Mutating a nanobody against a KTSC domain protein

The target was a KTSC domain-containing protein from Gammaproteobacteria: MTDCFELSDAKLMQENGVISKVEIITEESNGYVITFLGKNGQQFYLKTQRGSIRYFKTLDSAFNTIQSLGYDVSKLVVVNKGE

The starting binder was a nanobody, numbered here sequentially along its chain: EVQLLESGGGLVQAGDSLRLSCAASGRGSNLIAMGWFRQAPGKEREFVAAILSFGGITYYADSVKGRFTISRDNAKNTVYLQMNSLKPEDTAIYYCAAARIVILDLVRSREQYDYWGQGTQVTVSS

Predicted starting complex, target first:
Amino acid sequence: MTDCFELSDAKLMQENGVISKVEIITEESNGYVITFLGKNGQQFYLKTQRGSIRYFKTLDSAFNTIQSLGYDVSKLVVVNKGE
Amino acid sequence: EVQLLESGGGLVQAGDSLRLSCAASGRGSNLIAMGWFRQAPGKEREFVAAILSFGGITYYADSVKGRFTISRDNAKNTVYLQMNSLKPEDTAIYYCAAARIVILDLVRSREQYDYWGQGTQVTVSS
Repeated sequence: MTDCFELSDAKLMQENGVISKVEIITEESNGYVITFLGKNGQQFYLKTQRGSIRYFKTLDSAFNTIQSLGYDVSKLVVVNKGE
Repeated sequence: EVQLLESGGGLVQAGDSLRLSCAASGRGSNLIAMGWFRQAPGKEREFVAAILSFGGITYYADSVKGRFTISRDNAKNTVYLQMNSLKPEDTAIYYCAAARIVILDLVRSREQYDYWGQGTQVTVSS
């Protein structure tokens, strides 16, 4: 079962300093997803209010969302898996 | 495979301007970062400038800030380096570089880049 966070959860986790890594990952034709790696080693996906993984249509929108949550984007990893 | 083709190098006088271009072609050309490194004779390849495909984010080596401007045309997969107020110490082979995986802190590191052009010579005479 994949752990997923809403925006408010992701913001709280940032404020509490419990996330070690944030990535934007391309899902090819499905767009982009945001993942978080907790300091405890668990991976979490940003989710929609309906509870599914949130897909972004552009890198700009995913990047802007991460910035709005207050994460330090200098350590952001952007992965284009290609084809 | 991604291929990078540089153009625009040449011989100029100190104080002149020059514009380099690098066009990316081939499969998987959705590149997250594109940039320029340069190598003078007897020296290691050093970072010059880079631009991300998003956010309007650019990076410059301290030695070129205020003189060089990097820009990108995402529709053409082409990056440009406008080099103004050229100095003899800018003389080098300029290499285009590109990456599909980027850690933003490490964009100045040549190890971030998987694809490299053949290089174009820039010579600035005094």

Every structure and binding outcome below comes from computational prediction, not from measurement.

The first mutant, N30G/F54Y, appeared in the predictions to strongly disfavor binding. The binder's N30, in CDR1, had rested against target N80 and formed a backbone hydrogen bond with it, while F54, in CDR2, had met the target's greasy L59, F63 and V78. Glycine removed one side chain and tyrosine made the other more polar. The mutant could not be placed reliably, so the starting design remained the template, the best design so far and the base for the next mutant.

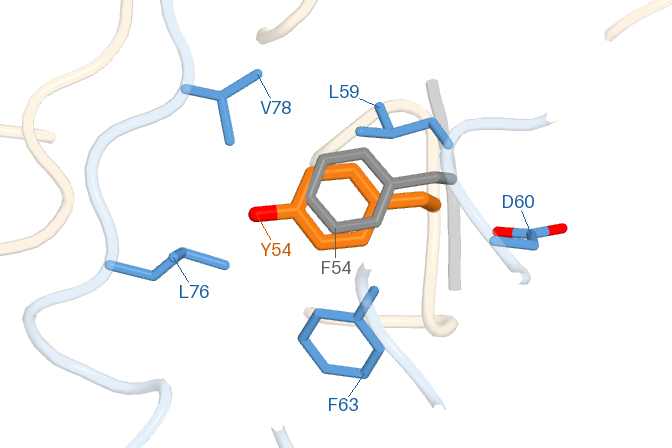
F54Y beside target L59, D60, F63, L76 and V78, with the old side chain in gray, the new one in orange and target residues in blue. Each close-up shows one of several predicted models, with close polar atoms joined by dashes; the discussion ignores those that don't recur across predictions.

G55K/I57A in CDR2 was likely a poorer binder than the template, according to the prediction. G55 had made a backbone hydrogen bond to target D60, and I57 had leaned on target F63. A lysine near an aspartate sounds attractive, but glycine allows backbone shapes that lysine resists, and alanine offers little to an aromatic ring. With no dependable pose, neither explanation could be checked.

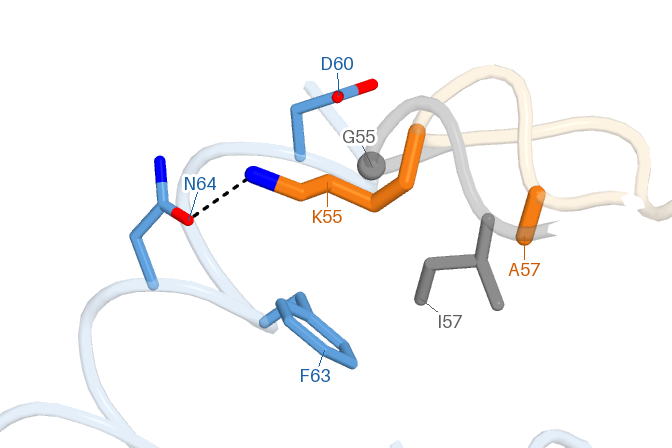
G55K/I57A with target D60, F63 and N64.

The model suggested that G28S/F54Y/L104M left affinity far lower than before. G28 in CDR1 had only grazed target E83. L104 in CDR3 was more involved, touching target S74 and L76 and pairing its backbone with that of L76. No clear pose emerged, and the recurrence of F54Y made it a suspect without clearing the other mutations.

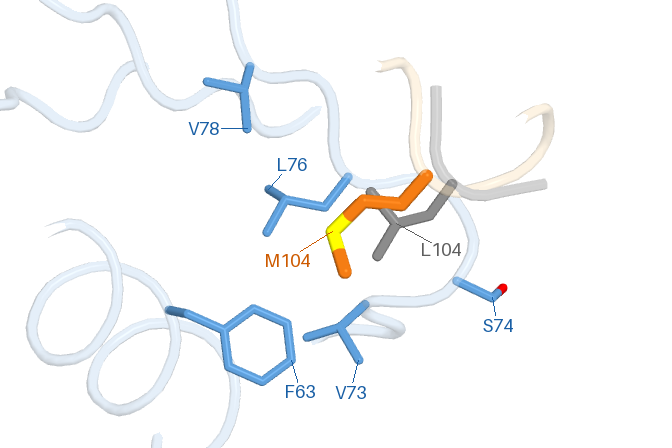
L104M among target F63, V73, S74, L76 and V78.

Taken on its own, R100N was predicted to be roughly binding-neutral. This CDR3 position was hydrogen-bonded to target N80, backbone to backbone, and asparagine kept that bond while adding contact with the same residue. Arginine's length and charge therefore seemed dispensable in this setting. With no clear gain, the template kept R100.

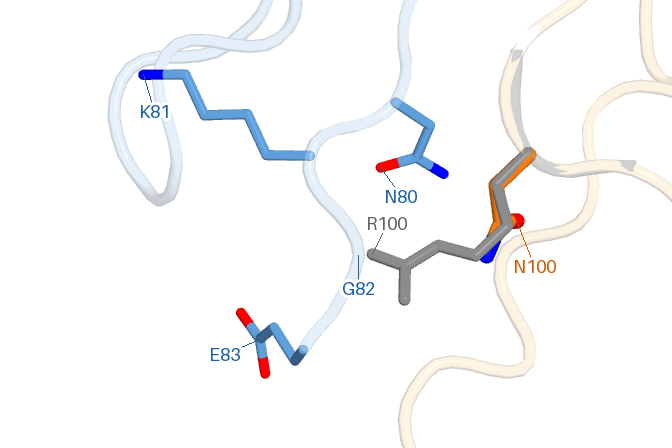
R100N near target N80, K81, G82 and E83.

I57T/L104F came out as a far poorer predicted binder than the template. Threonine put a smaller, more polar side chain where isoleucine had met target F63, and phenylalanine brought a rigid ring to leucine's place by target S74 and L76. Either weaker hydrophobic contact or crowding could have been responsible, but the binding mode was too uncertain to say.

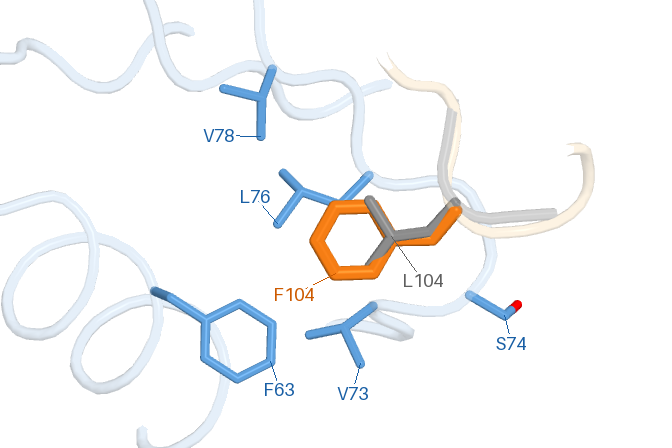
L104F with target F63, V73, S74, L76 and V78.

The model put the affinity of I32V/L104V below the template's. Each mutation trimmed a carbon from a hydrophobic side chain: the binder's I32, in CDR1, had touched target V78 and N80, and L104 had touched target S74 and L76. The chemistry was conservative, yet the mutant found no convincing position on the target.

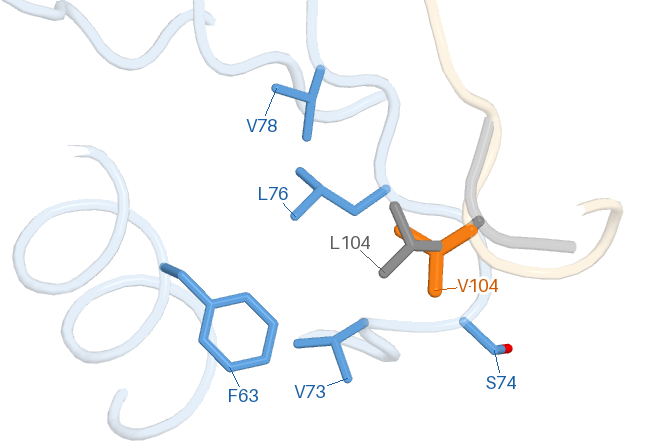
L104V alongside target F63, V73, S74, L76 and V78.

L104V by itself appeared to favor binding in the prediction, and it became the new template. Valine preserved leucine's contacts with target S74 and L76, including the backbone bond. Elsewhere, the binder's F54 reached target L76, and R100 settled against target N80 with an added hydrogen bond to its backbone, while N30 no longer nestled against N80. The benefit may have come from this small resettling. The result also pointed to I32V as the liability in the previous pair.

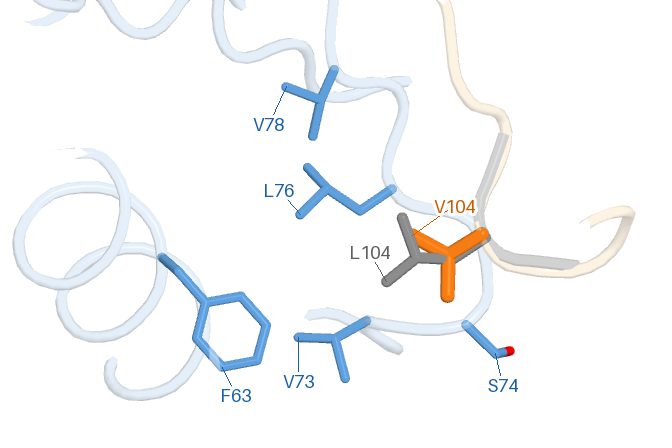
L104V and target residues F63, V73, S74, L76 and V78.

I101M/I103T/V104L in CDR3 was computed to be a likely better binder than the template, and replaced it. Isoleucine at 101 had touched target V79, whereas the longer methionine spanned both V77 and V79. Threonine at 103 kept the contact with target V77 and added K75, plausibly because it retains a strand-friendly branched shape while suiting a more polar neighbor. Leucine returned to 104 with the same contacts as valine. Meanwhile F54 let go of target L76, and R100 lost its close contact with target N80 and a hydrogen bond to the backbone of K81. The net change from the start was now I101M/I103T, so that pair seemed helpful, though their shares were unknown.

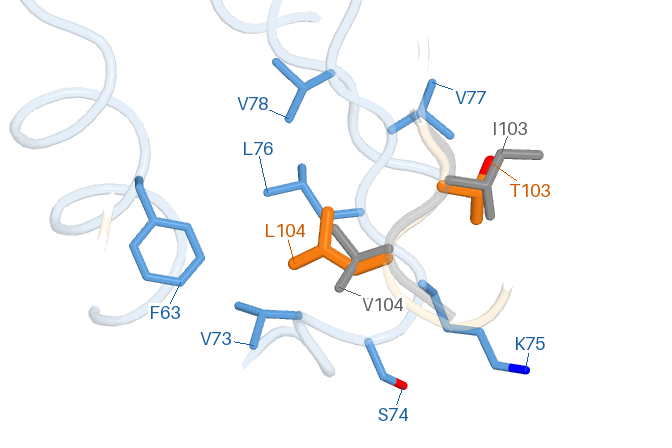
V104L and I103T along target F63 and V73 through V78.

The model suggested that F54Y alone left affinity far lower than before, and it gave no trustworthy pose. The only addition was a hydroxyl on the ring that had met target L59, F63 and V78. That hydrophobic patch probably had neither room nor a hydrogen-bonding partner for it. This mutation could by itself have explained both earlier losses in which it took part.

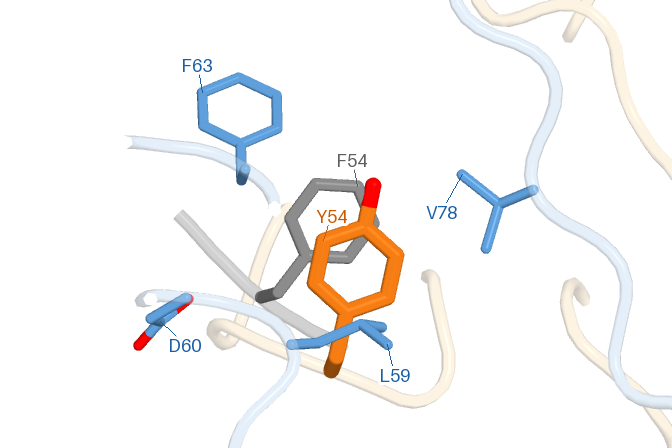
F54Y facing target L59, D60, F63 and V78.

Together, S53F/L104M appeared to strongly disfavor modelled binding. Methionine at 104 kept leucine's contacts and also reached target F63 and V73, while position 53, in CDR2, only brushed target L59 as either serine or phenylalanine. These contacts did not explain the drop. A bulky ring next to F54 may have disturbed the loop, but a wider set of contacts was evidently no guarantee of a better prediction.

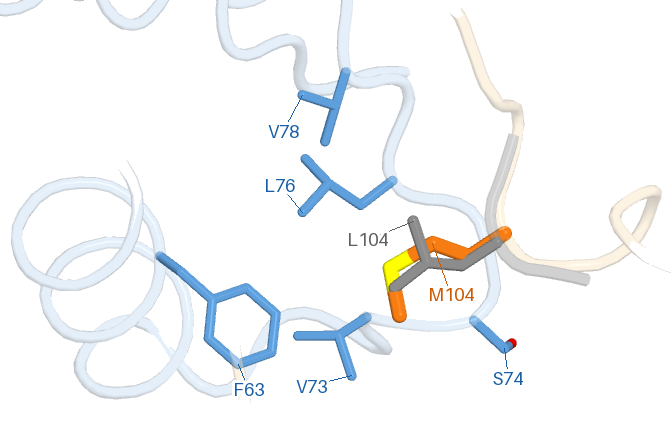
L104M next to target F63, V73, S74, L76 and V78.

G55W/L104P was predicted to be a much poorer binder than the template, with no settled binding mode. Proline lacks the amide hydrogen used in strand pairing, so it threatened the backbone bond between position 104 and target L76. Tryptophan put the largest side chain where glycine had bonded to target D60. Either could have been disruptive.

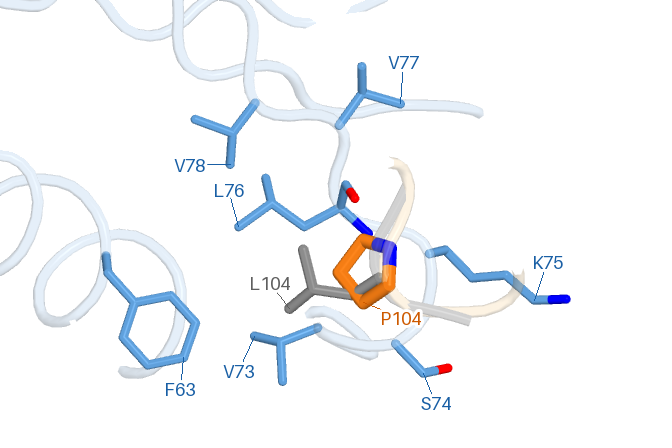
L104P, laid onto the template's pose, with target F63 and V73 through V78.

Modelled affinity for N30S/I32Y/D105S was lower than before. Serine at 30 lost asparagine's hydrogen bond and scarcely reached target N80. The binder's new Y32 kept target V78 and traded N80 for T26 and L59. In CDR3, serine at 105 held the backbone bond to target S74 but gave up aspartate's snug contact there and its salt bridge to target K75. V102 gained contact with target V78, while R100 lost its backbone bond to target N80. The lost polar interactions may have outweighed the new packing.

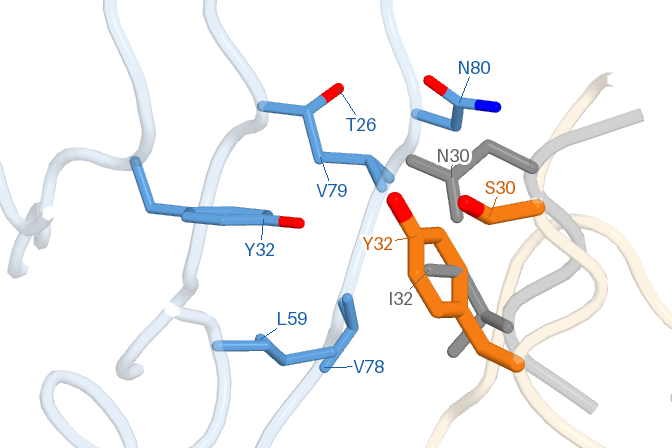
I32Y and N30S with target T26, Y32, L59, V78, V79 and N80.

As a pair, N30L/S109R appeared to favor binding in the model and became the template. Leucine at 30 kept the contact and backbone hydrogen bond with target N80 and added the target's Y32, an aromatic residue well suited to a hydrophobic partner. Position 109, in CDR3, made no lasting contact with the target before or after. That made leucine the easier explanation, although an indirect effect of arginine could not be excluded.

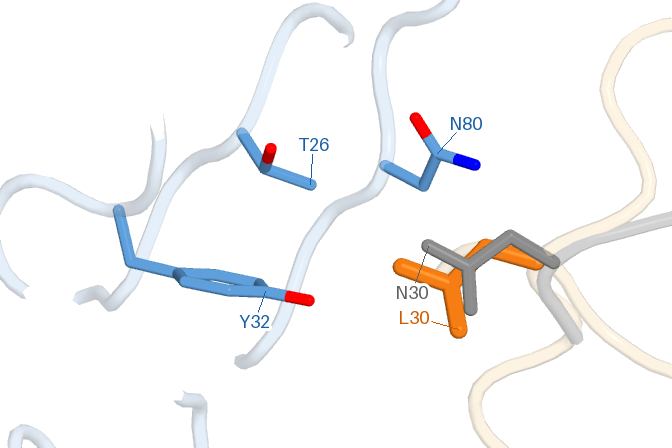
N30L beside target T26, Y32 and N80.

L30Y/G55P/T103I was likely a far poorer binder than the template, going by the prediction. Tyrosine enlarged the side chain by target Y32 and N80, proline constrained the backbone that had bonded to target D60, and isoleucine removed the hydroxyl near target K75 and V77. No reliable complex was found. Since isoleucine at 103 had been tolerated in the starting design, the other two were the likelier culprits.

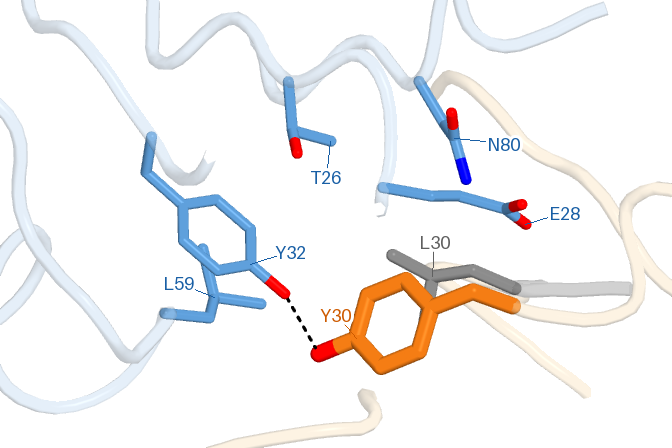
L30Y near target T26, E28, Y32, L59 and N80.

The model suggested that R100N/T103N left affinity much lower than before. N100 kept the backbone bond to target N80, but N103 touched only target V77, losing K75. The loosening spread, as L30 lost packing against target N80, M101 against V77 and D105 against S74. R100N had been neutral on an earlier template, which cast suspicion on T103N. Unlike threonine and isoleucine, asparagine does not branch next to the backbone and may have supported the extended loop less well.

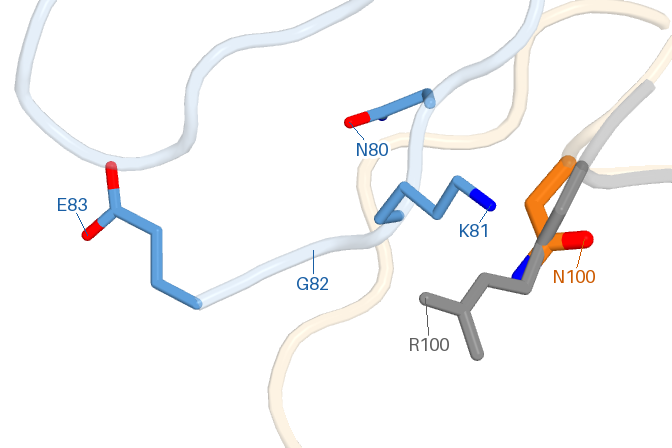
R100N with target N80, K81, G82 and E83.

In combination, L30Y/F54M/V102F appeared to weigh heavily against predicted binding. Besides placing tyrosine by target Y32 and N80 again, it swapped the ring on target L59, F63 and V78 for a flexible chain. It also added bulk at V102, whose backbone had paired with target V78. The pose was unresolved, and the blame could not be divided.

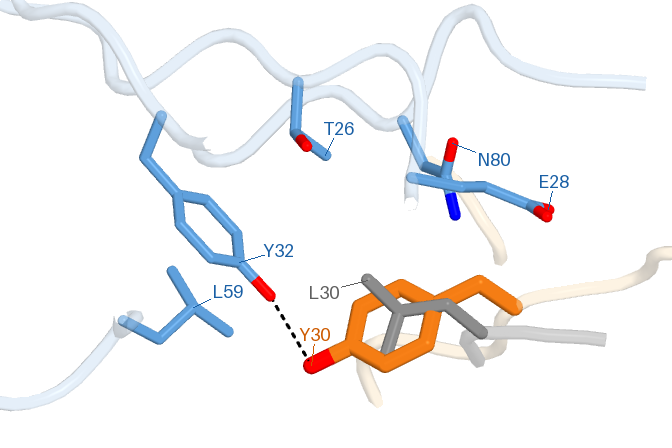
L30Y among target T26, E28, Y32, L59 and N80.

I32V/S53T/I57P was expected to bind far more poorly than the template. Valine at 32 still touched target V78, and threonine at 53 skimmed target L59 much as serine had. The visible loss was at 57, where proline no longer held target F63 and may also have reshaped CDR2. I32V had looked unfavorable before, however, so proline need not have acted alone.

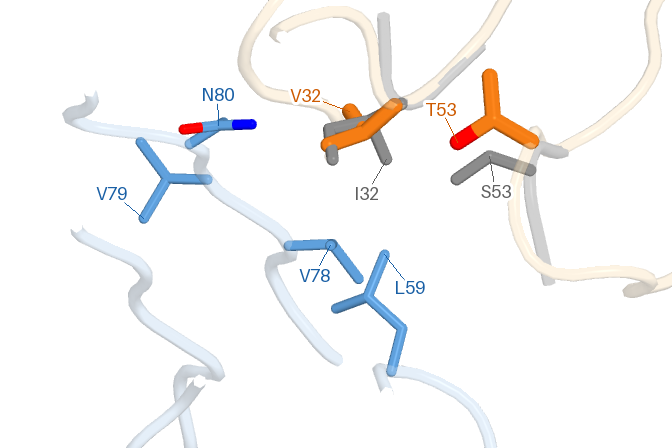
I32V and S53T with target L59, V78, V79 and N80.

The model put the affinity of S53L/M101L far below the template's. Leucine at 101 touched target V77 and V79 just as methionine had, and leucine at 53 lost only a faint contact with target L59. So little change did not account for the result. Every mutant that enlarged S53 fared badly, hinting that CDR2 needed a small residue there, but none changed it alone.

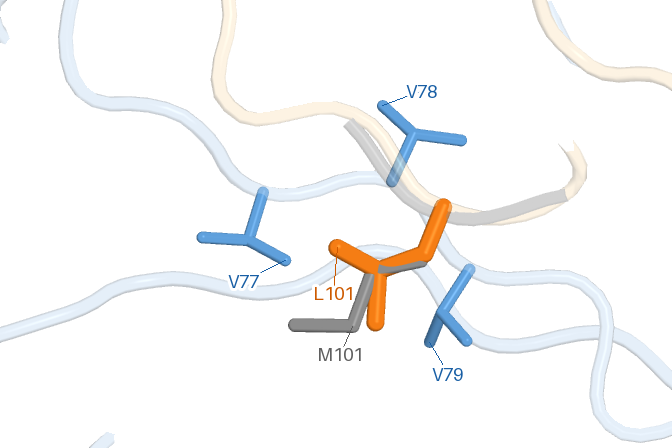
M101L against target V77, V78 and V79.

The best design overall carried N30L/I101M/I103T/S109R. It was predicted to bind far better than the start, with moderate confidence in the modelled interface.

Its sequence was: EVQLLESGGGLVQAGDSLRLSCAASGRGSLLIAMGWFRQAPGKEREFVAAILSFGGITYYADSVKGRFTISRDNAKNTVYLQMNSLKPEDTAIYYCAAARMVTLDLVRRREQYDYWGQGTQVTVSS

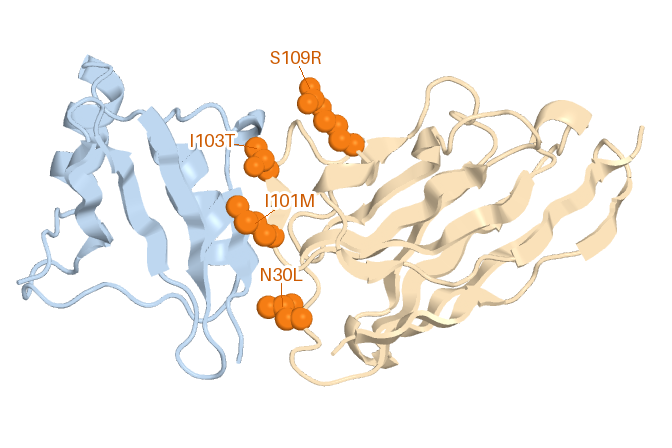
The final complex, with the target in pale blue, the binder in pale orange and side chains that differ from the start as orange spheres.

For this target, the predictions favor a CDR3 that runs along the target's S74 to N80 stretch, pairing backbones through binder positions 100, 102, 104 and 105. Along it, they favor methionine at 101 over target V77 and V79, together with a branched threonine at 103 by K75 and V77. Leucine or valine suits 104, while the side chain at 100 seems less critical. Aspartate stayed at 105, although its salt bridge to target K75 was absent from the final model.

Beside that strand, the predictions favor covering the target's L59, F63 and V78 with the binder's F54, flanked by isoleucines at 32 and 57, and keeping glycine at 55 by target D60. Leucine at 30 suits target Y32 and N80, though it was only tested alongside R109. The clearest thing to avoid is tyrosine at 54. With less certainty, because the mutations came in groups, the predictions also argue against enlarging S53, replacing G55, shrinking I32 or I57, asparagine at 103, aromatic rings at 30, 102 or 104, and proline in the contacting loops.